# Designing a minibinder for a DUF5615 protein

The target is a bacterial DUF5615 domain-containing protein.

Target sequence: MKIKLDENMPAGLVKVLGNLGHDVVPVPDEGLGGRGDLEIWEAAQRVGRFLITQDLDFSDVYRYKPGTHNGIMVVRLRSPGRLALLEKVREIFQTEDTSKWRGSFIVLTDRKIRIRTPQAANAEN

Starting binder sequence: QRRFEEFRSADELFWYFFDRVAGGPRATARLLDAVFEVDDAQDDTEEDMRRMYARFSEIAAQQ

Here is the predicted structure of the unmutated complex.
């Protein structure tokens, strides 16, 4: 799966998720360091990348509707250090079936992953 | 607002209130922080779901 890591995600995830077979790019590697959320978003959509972020601005499902993008995971941990973020995201990619994640909106917390697929979001209308 | 008895699971309750605060990052942060307070409620007991409902209702009402 093609993945974009937002600037606040640990850079070590590039290698960890790459070793799991994903195509992972952090923001600085595309020359987008220090750029605004809109530019990061558009770059990810242009190449079809799933976005992993801690930025709650991406949690606005009316602006970022499931099925209209390539997928978003918003990570919210109680104590979000670089090691905690790396370990939690690694664990989830190793234990979960990621085949449903494209176009989905996902909230990852310490104890649970919550997934809203494009189909589920439409049914709740 | 939907009544507590209309929810069949903790996840349905979570997404209902999550959608109600969408577009407000501070309210969304407060809702997600409240998940830490009721995280053990994910076993879907009525008592745990009632705690989720009460707390999420307070957060949504402040919108």
């Amino acid at each position: 799966m093609k993945i974009k890591l937002d600037e606040n995600m640990p850079a070590g995830l590039v290698k960890v998720l790459g070793n799991l077979g994903h195509d992972v790019v952090p923001v600085p590697d595309e020359g987008l360091g220090g750029r605004g959320d809109l530019e990061i978003w558009e770059a990810a959509q242009r190449v079809g990348r799933f976005l992993i972020t801690q930025d709650l601005d991406f949690s606005d499902v009316y602006r970022y509707k499931p099925g209209t993008h390539n997928g978003i995971m918003v990570v919210r941990l109680r104590s979000p250090g670089r090691l905690a973020l790396l370990e939690k995201v690694r664990e989830i990619f190793q234990t979960e079936d990621t085949s449903k994640w494209r176009g989905s909106f996902i909230v990852l917390t310490d104890r649970k992953i919550r997934i809203r697929t494009p189909q589920a979001a439409n049914a709740e209308n | 607002q939907r009544r507590f008895e209309e929810f069949r699971s903790a996840d349905e309750l979570f997404w209902y209130f999550f959608d109600r605060v969408a577009g407000g990052p501070r309210a969304t942060a407060r809702l997600l922080d409240a998940v830490f307070e009721v995280d053990d409620a994910q076993d879907d007991t009525e008592e745990d779901m009632r705690r989720m409902y009460a707390r999420f209702s307070e957060i949504a009402a402040q919108q």

All structures and binding changes here are computed predictions, not measurements.

## The contact faces of helices 1 and 2

In which direction does T28N push predicted binding, given that Thr28 in the binder's helix 2 rests against target Leu56? Downward. Asn28 leaves Leu56 for target Ser59 and hydrogen-bonds to its backbone. That polar contact probably fails to repay the loss of threonine's packing against the leucine. The starting design remains the template, the best design so far, on which each candidate is built.

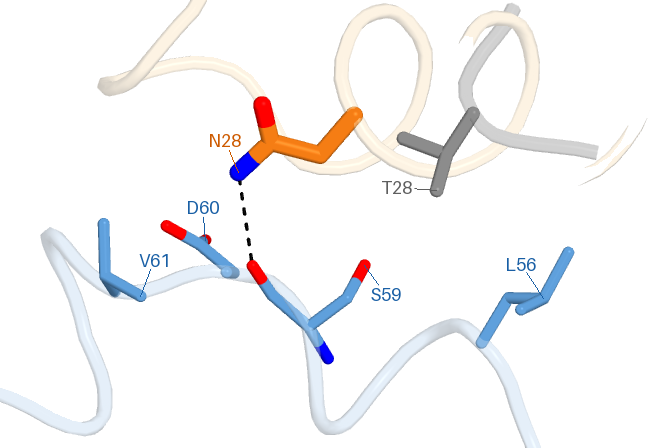
T28N, with the old side chain in gray, the new one in orange, and target Leu56, Ser59, Asp60 and Val61 in blue. In every panel, a dashed line is a polar contact in that particular model; the discussion ignores those that don't recur across predictions.

Binder Phe36, also in helix 2, lies against target Arg76, Leu77 and Arg78. What consequence does F36I have for binding? It is predicted to become stronger, and this candidate becomes the template. Ile36 keeps those neighbors and adds target Thr109. Salt bridges form from binder Asp39 to target Arg114 and from binder Asp40 to target Arg78, while binder Asp11 loses its bridge to Arg114. The smaller, branched side chain may let the helix settle with its acidic residues better placed.

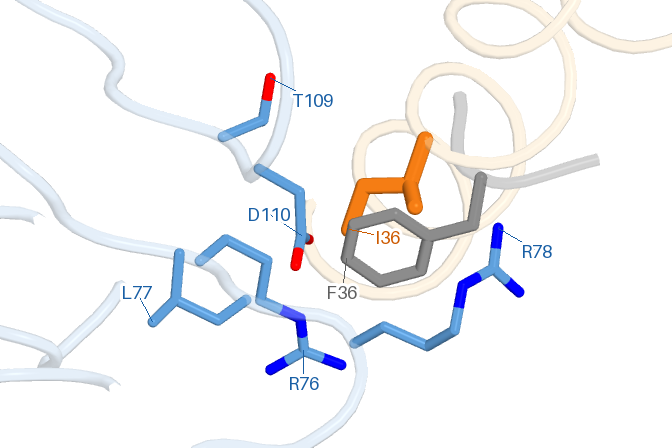
F36I beside target Arg76, Leu77, Arg78, Thr109 and Asp110.

In the template's helix 1, Phe18 touches target Ser59, Phe105 and Val107. Tighter or looser binding after F18H? Looser, the model predicts. His18 keeps Phe105 and hydrogen-bonds to the Ser59 backbone, but both it and binder Trp15 lose Val107. This greasy patch on the target's strands seems to prefer a nonpolar ring.

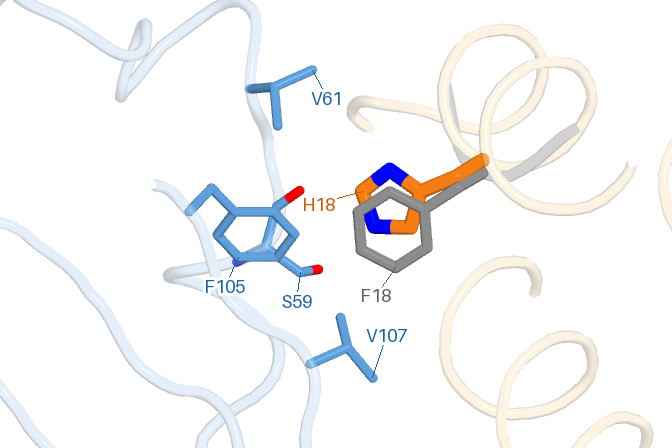
F18H with target Ser59, Val61, Phe105 and Val107.

## Helix 3 and the loop before helix 2

Binder Glu46, in helix 3, has no lasting contact with the target. Which way does E46R move predicted binding? Downward. Arg46 finds no partner either. Elsewhere, binder Trp15 and Phe18 lose target Val107, while binder Pro25 meets target Phe58 and Ser59. Added positive charge may be unwelcome near an arginine-rich site, though no direct contact shows this.

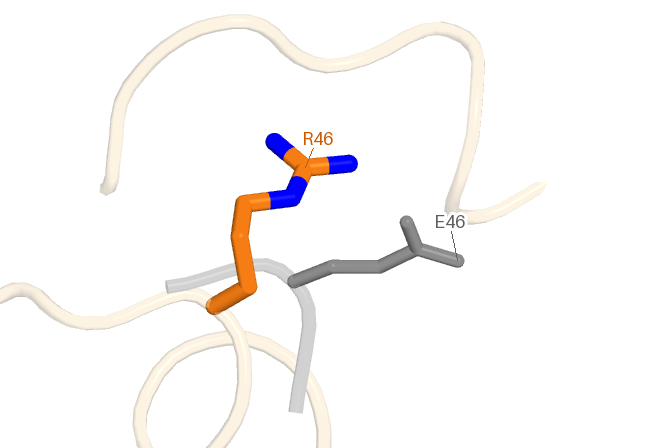
E46R, with no target residue near enough to draw.

What does G24S do to binding, at a binder loop glycine that has no steady partner on the target? Essentially nothing, by the prediction. Ser24 also stays free of the target, so the loop appears to tolerate a small side chain. The template keeps its glycine.

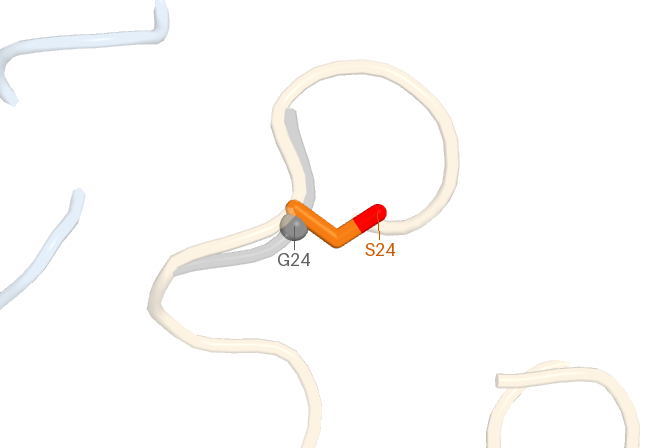
G24S, with no target residue in drawing range.

## Along helix 2

Binder Asp40 forms salt bridges with target Arg78 and Arg111. Tighter or looser after D40G? Binding is computed to be looser. Gly40 only grazes Arg111, and binder Trp15 and Phe18 slip off target Val107. Losing the carboxylate is the likely cause, and glycine's flexibility may also weaken the helix.

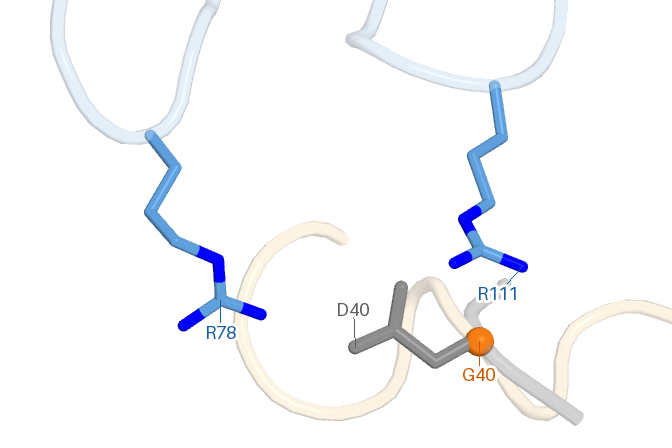
D40G next to target Arg78 and Arg111.

Binder Asp33 pairs its charge with target Arg76. In which direction does D33Q push modelled binding? Downward. The neutral Gln33 hardly reaches Arg76, and the binder shifts on the target, with its Phe18 losing target Ser59 and Val107. An amide apparently cannot stand in for a salt bridge that helps position the binder.

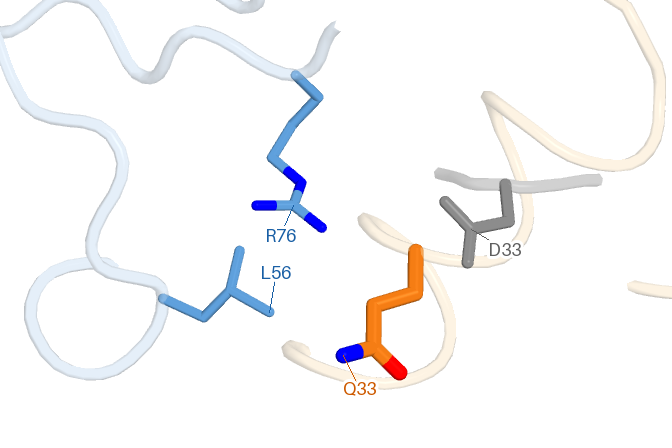
D33Q alongside target Leu56 and Arg76.

Binder Ala29 just brushes target Leu56 and Arg76. What consequence does A29E have? Predicted binding becomes weaker. Glu29 does press against Leu56 and form a salt bridge with Arg76, but binder Phe18, Thr28 and Ile36 lose target Val107, Leu56 and Thr109, respectively. Making room for the longer side chain may cost more packing than the new charge pair is worth.

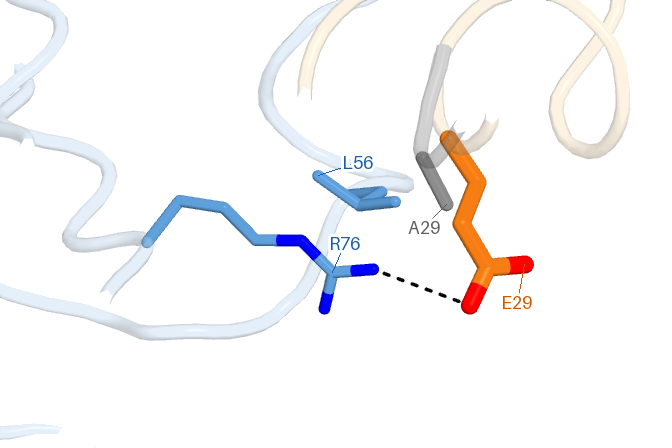
A29E with target Leu56 and Arg76.

Tighter or looser binding after P25K, where binder Pro25 lightly touches target Leu56 and Asp57? Neither, really, in the model. Lys25 lies against both and forms a salt bridge with Asp57, while binder Thr28 loses Leu56. The gain and loss may cancel, and the replacement is not kept.

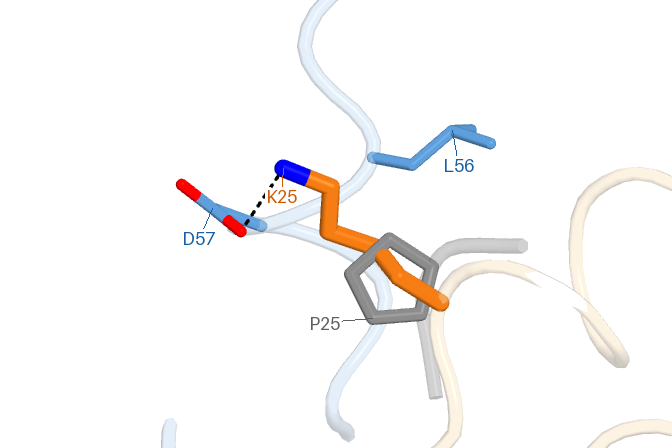
P25K beside target Leu56 and Asp57.

## Helix 3 and the N-terminal loop

Binder Thr45, in helix 3, makes no persistent contact with the target. In which direction does T45E push predicted binding? Upward, so the template now carries F36I+T45E. Glu45 does not engage the target itself, but binder Glu37 gains a salt bridge with target Arg78. Extra negative charge may suit the basic site, or glutamate may steady the beginning of helix 3; either effect would be indirect.

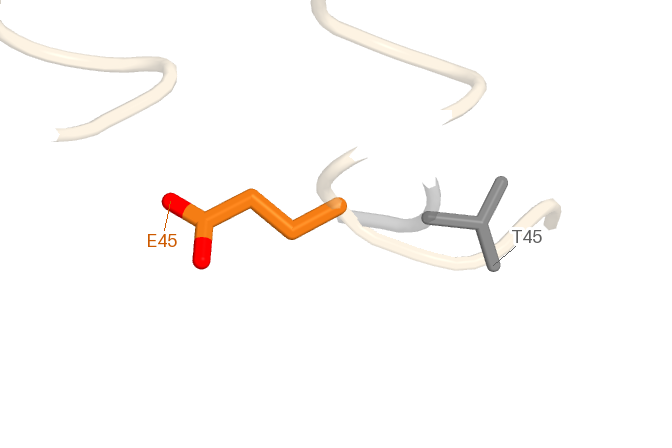
T45E, with no target residue close enough to show.

What follows for binding from R50E, when binder Arg50 in the same helix has no stable target partner? Binding is expected to become weaker. Glu50 has no partner either, yet binder Trp15 loses target Ile115 and binder Phe18 loses target Ser59 and Val107. New packing appears elsewhere, including binder Leu32 on Val107. The contacts do not explain how this rearrangement arises, but negative charge evidently does not help everywhere.

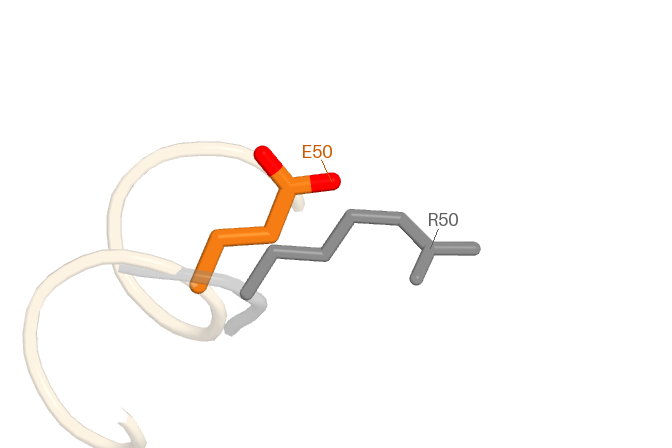
R50E, with no target residue near enough to appear.

Binder Glu47 likewise lacks a regular target contact. Tighter or looser after E47D? Neither, as computed, and the template stands. Asp47 remains unengaged, while binder Val35 picks up target Arg114 and binder Ile36 loses its packing against target Arg78. Shortening this side chain probably matters little when its charge is preserved.

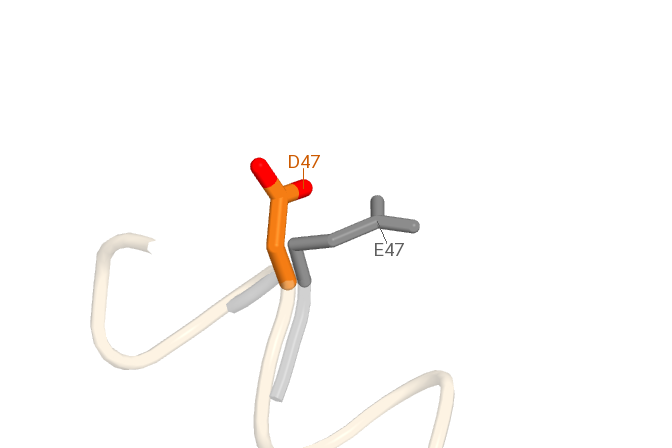
E47D, with no target residue within drawing distance.

Where does F4L send predicted binding, given that Phe4 in the binder's N-terminal loop has no settled contact with the target? Nowhere; it stays about level. Leu4 makes none either, although binder Val35 again meets target Arg114. The ring seems dispensable to the interface, but with nothing gained, the template retains it.

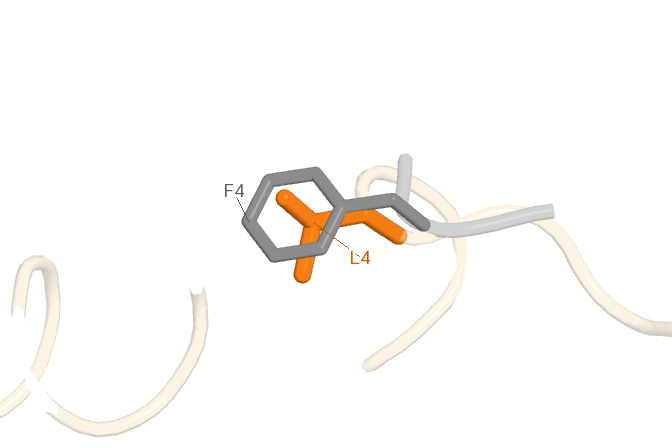
F4L, with no target residue close enough to draw.

## Around the junction of helices 2 and 3

Gln42, in the binder's connecting loop, skims target Arg111. What consequence does Q42Y have? None to speak of; modelled binding is about the same. Tyr42 rests against Arg111, and binder Val35 touches target Arg114. Aromatic rings often pair well with arginine, but this contact may be too peripheral to matter, and it is not carried forward.

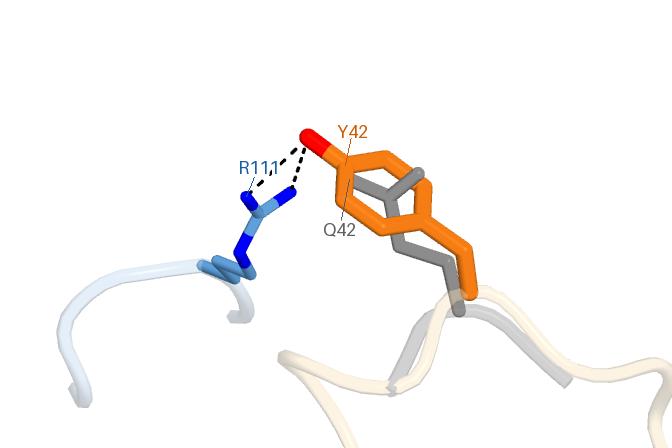
Q42Y next to target Arg111.

Binder Asp39, in helix 2, sits against target Arg111 and Lys112 and forms salt bridges with target Lys112 and Arg114. Tighter or looser binding after D39Y? Far looser, according to the prediction. Tyr39 still touches Arg111 and Lys112, and its backbone hydrogen-bonds to Arg111, but the salt bridges are gone. The binder shifts, its Trp15 and Phe18 leaving target Val107 and its Thr28 leaving target Leu56. Lost charge and added bulk probably both contribute. Binder Asp11 regains target Arg114, as in several earlier candidates, without making up the loss.

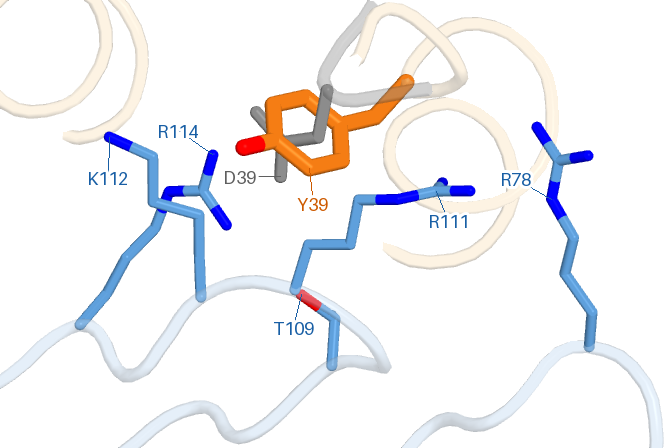
D39Y among target Arg78, Thr109, Arg111, Lys112 and Arg114.

Binder Ala54, in helix 3, has no consistent target neighbor. In which direction does A54D push computed binding? Neither up nor down, so the template is unchanged. Asp54 gains no partner and the other contacts persist. The added charge is perhaps too remote to count.

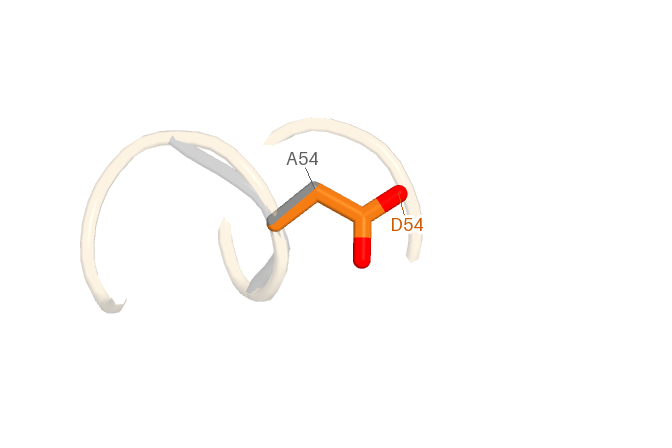
A54D, with no target residue in range to be shown.

What does Q42W do to binding, back where binder Gln42 makes glancing contact with target Arg111? Predicted binding is essentially unchanged, and the replacement is dropped. Trp42 holds no steady contact, though binder Val35 touches target Arg114. Taken with the tyrosine result, this suggests that an aromatic ring offers little here.

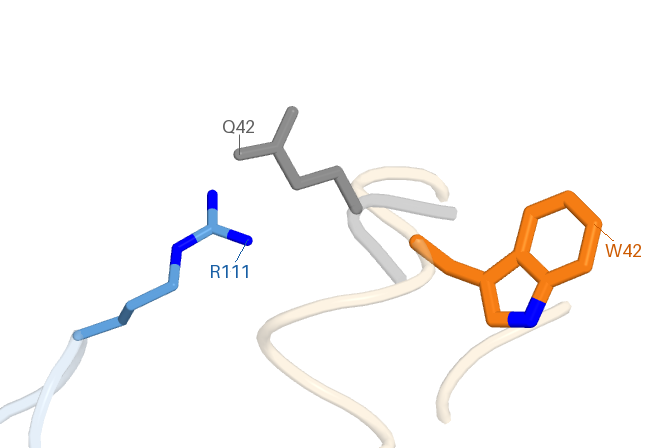
Q42W beside target Arg111.

## The interface as a whole

The best design is F36I+T45E. It is predicted to bind far better than the starting design, and its interface is modelled with confidence.

Final binder sequence: QRRFEEFRSADELFWYFFDRVAGGPRATARLLDAVIEVDDAQDDEEEDMRRMYARFSEIAAQQ

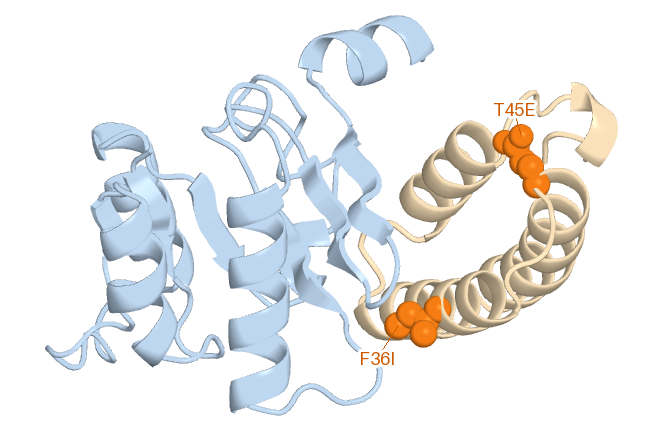
The final complex, with the target in pale blue, the binder in pale orange and the side chains changed by F36I+T45E as orange spheres.

The predictions favor an aromatic face on binder helix 1. Its Phe14, Trp15 and Phe18 together cover target Phe105, Val107 and Arg114, with binder Asp19 pairing with target Arg116 alongside. Of these binder positions only 18 is tested, and there phenylalanine does better than the more polar histidine.

On helix 2, they favor compact packing surrounded by acidic side chains. Binder Thr28 meets target Leu56, binder Leu32 meets target Arg76, and isoleucine is preferred to phenylalanine at position 36. Binder Asp33, Glu37, Asp39 and Asp40 complement the basic surface formed by target Arg76, Arg78, Arg111, Lys112 and Arg114. Away from the contact surface, glutamate is favored at binder position 45.

The predictions argue against giving up the binder's aspartates at 33, 39 and 40, with D39Y the most costly replacement. They also disfavor new polar contacts that come at the expense of packing, as at positions 18, 28 and 29, and the charge reversals at 46 and 50. A new salt bridge or hydrogen bond is best judged together with what the rest of the interface gives up for it.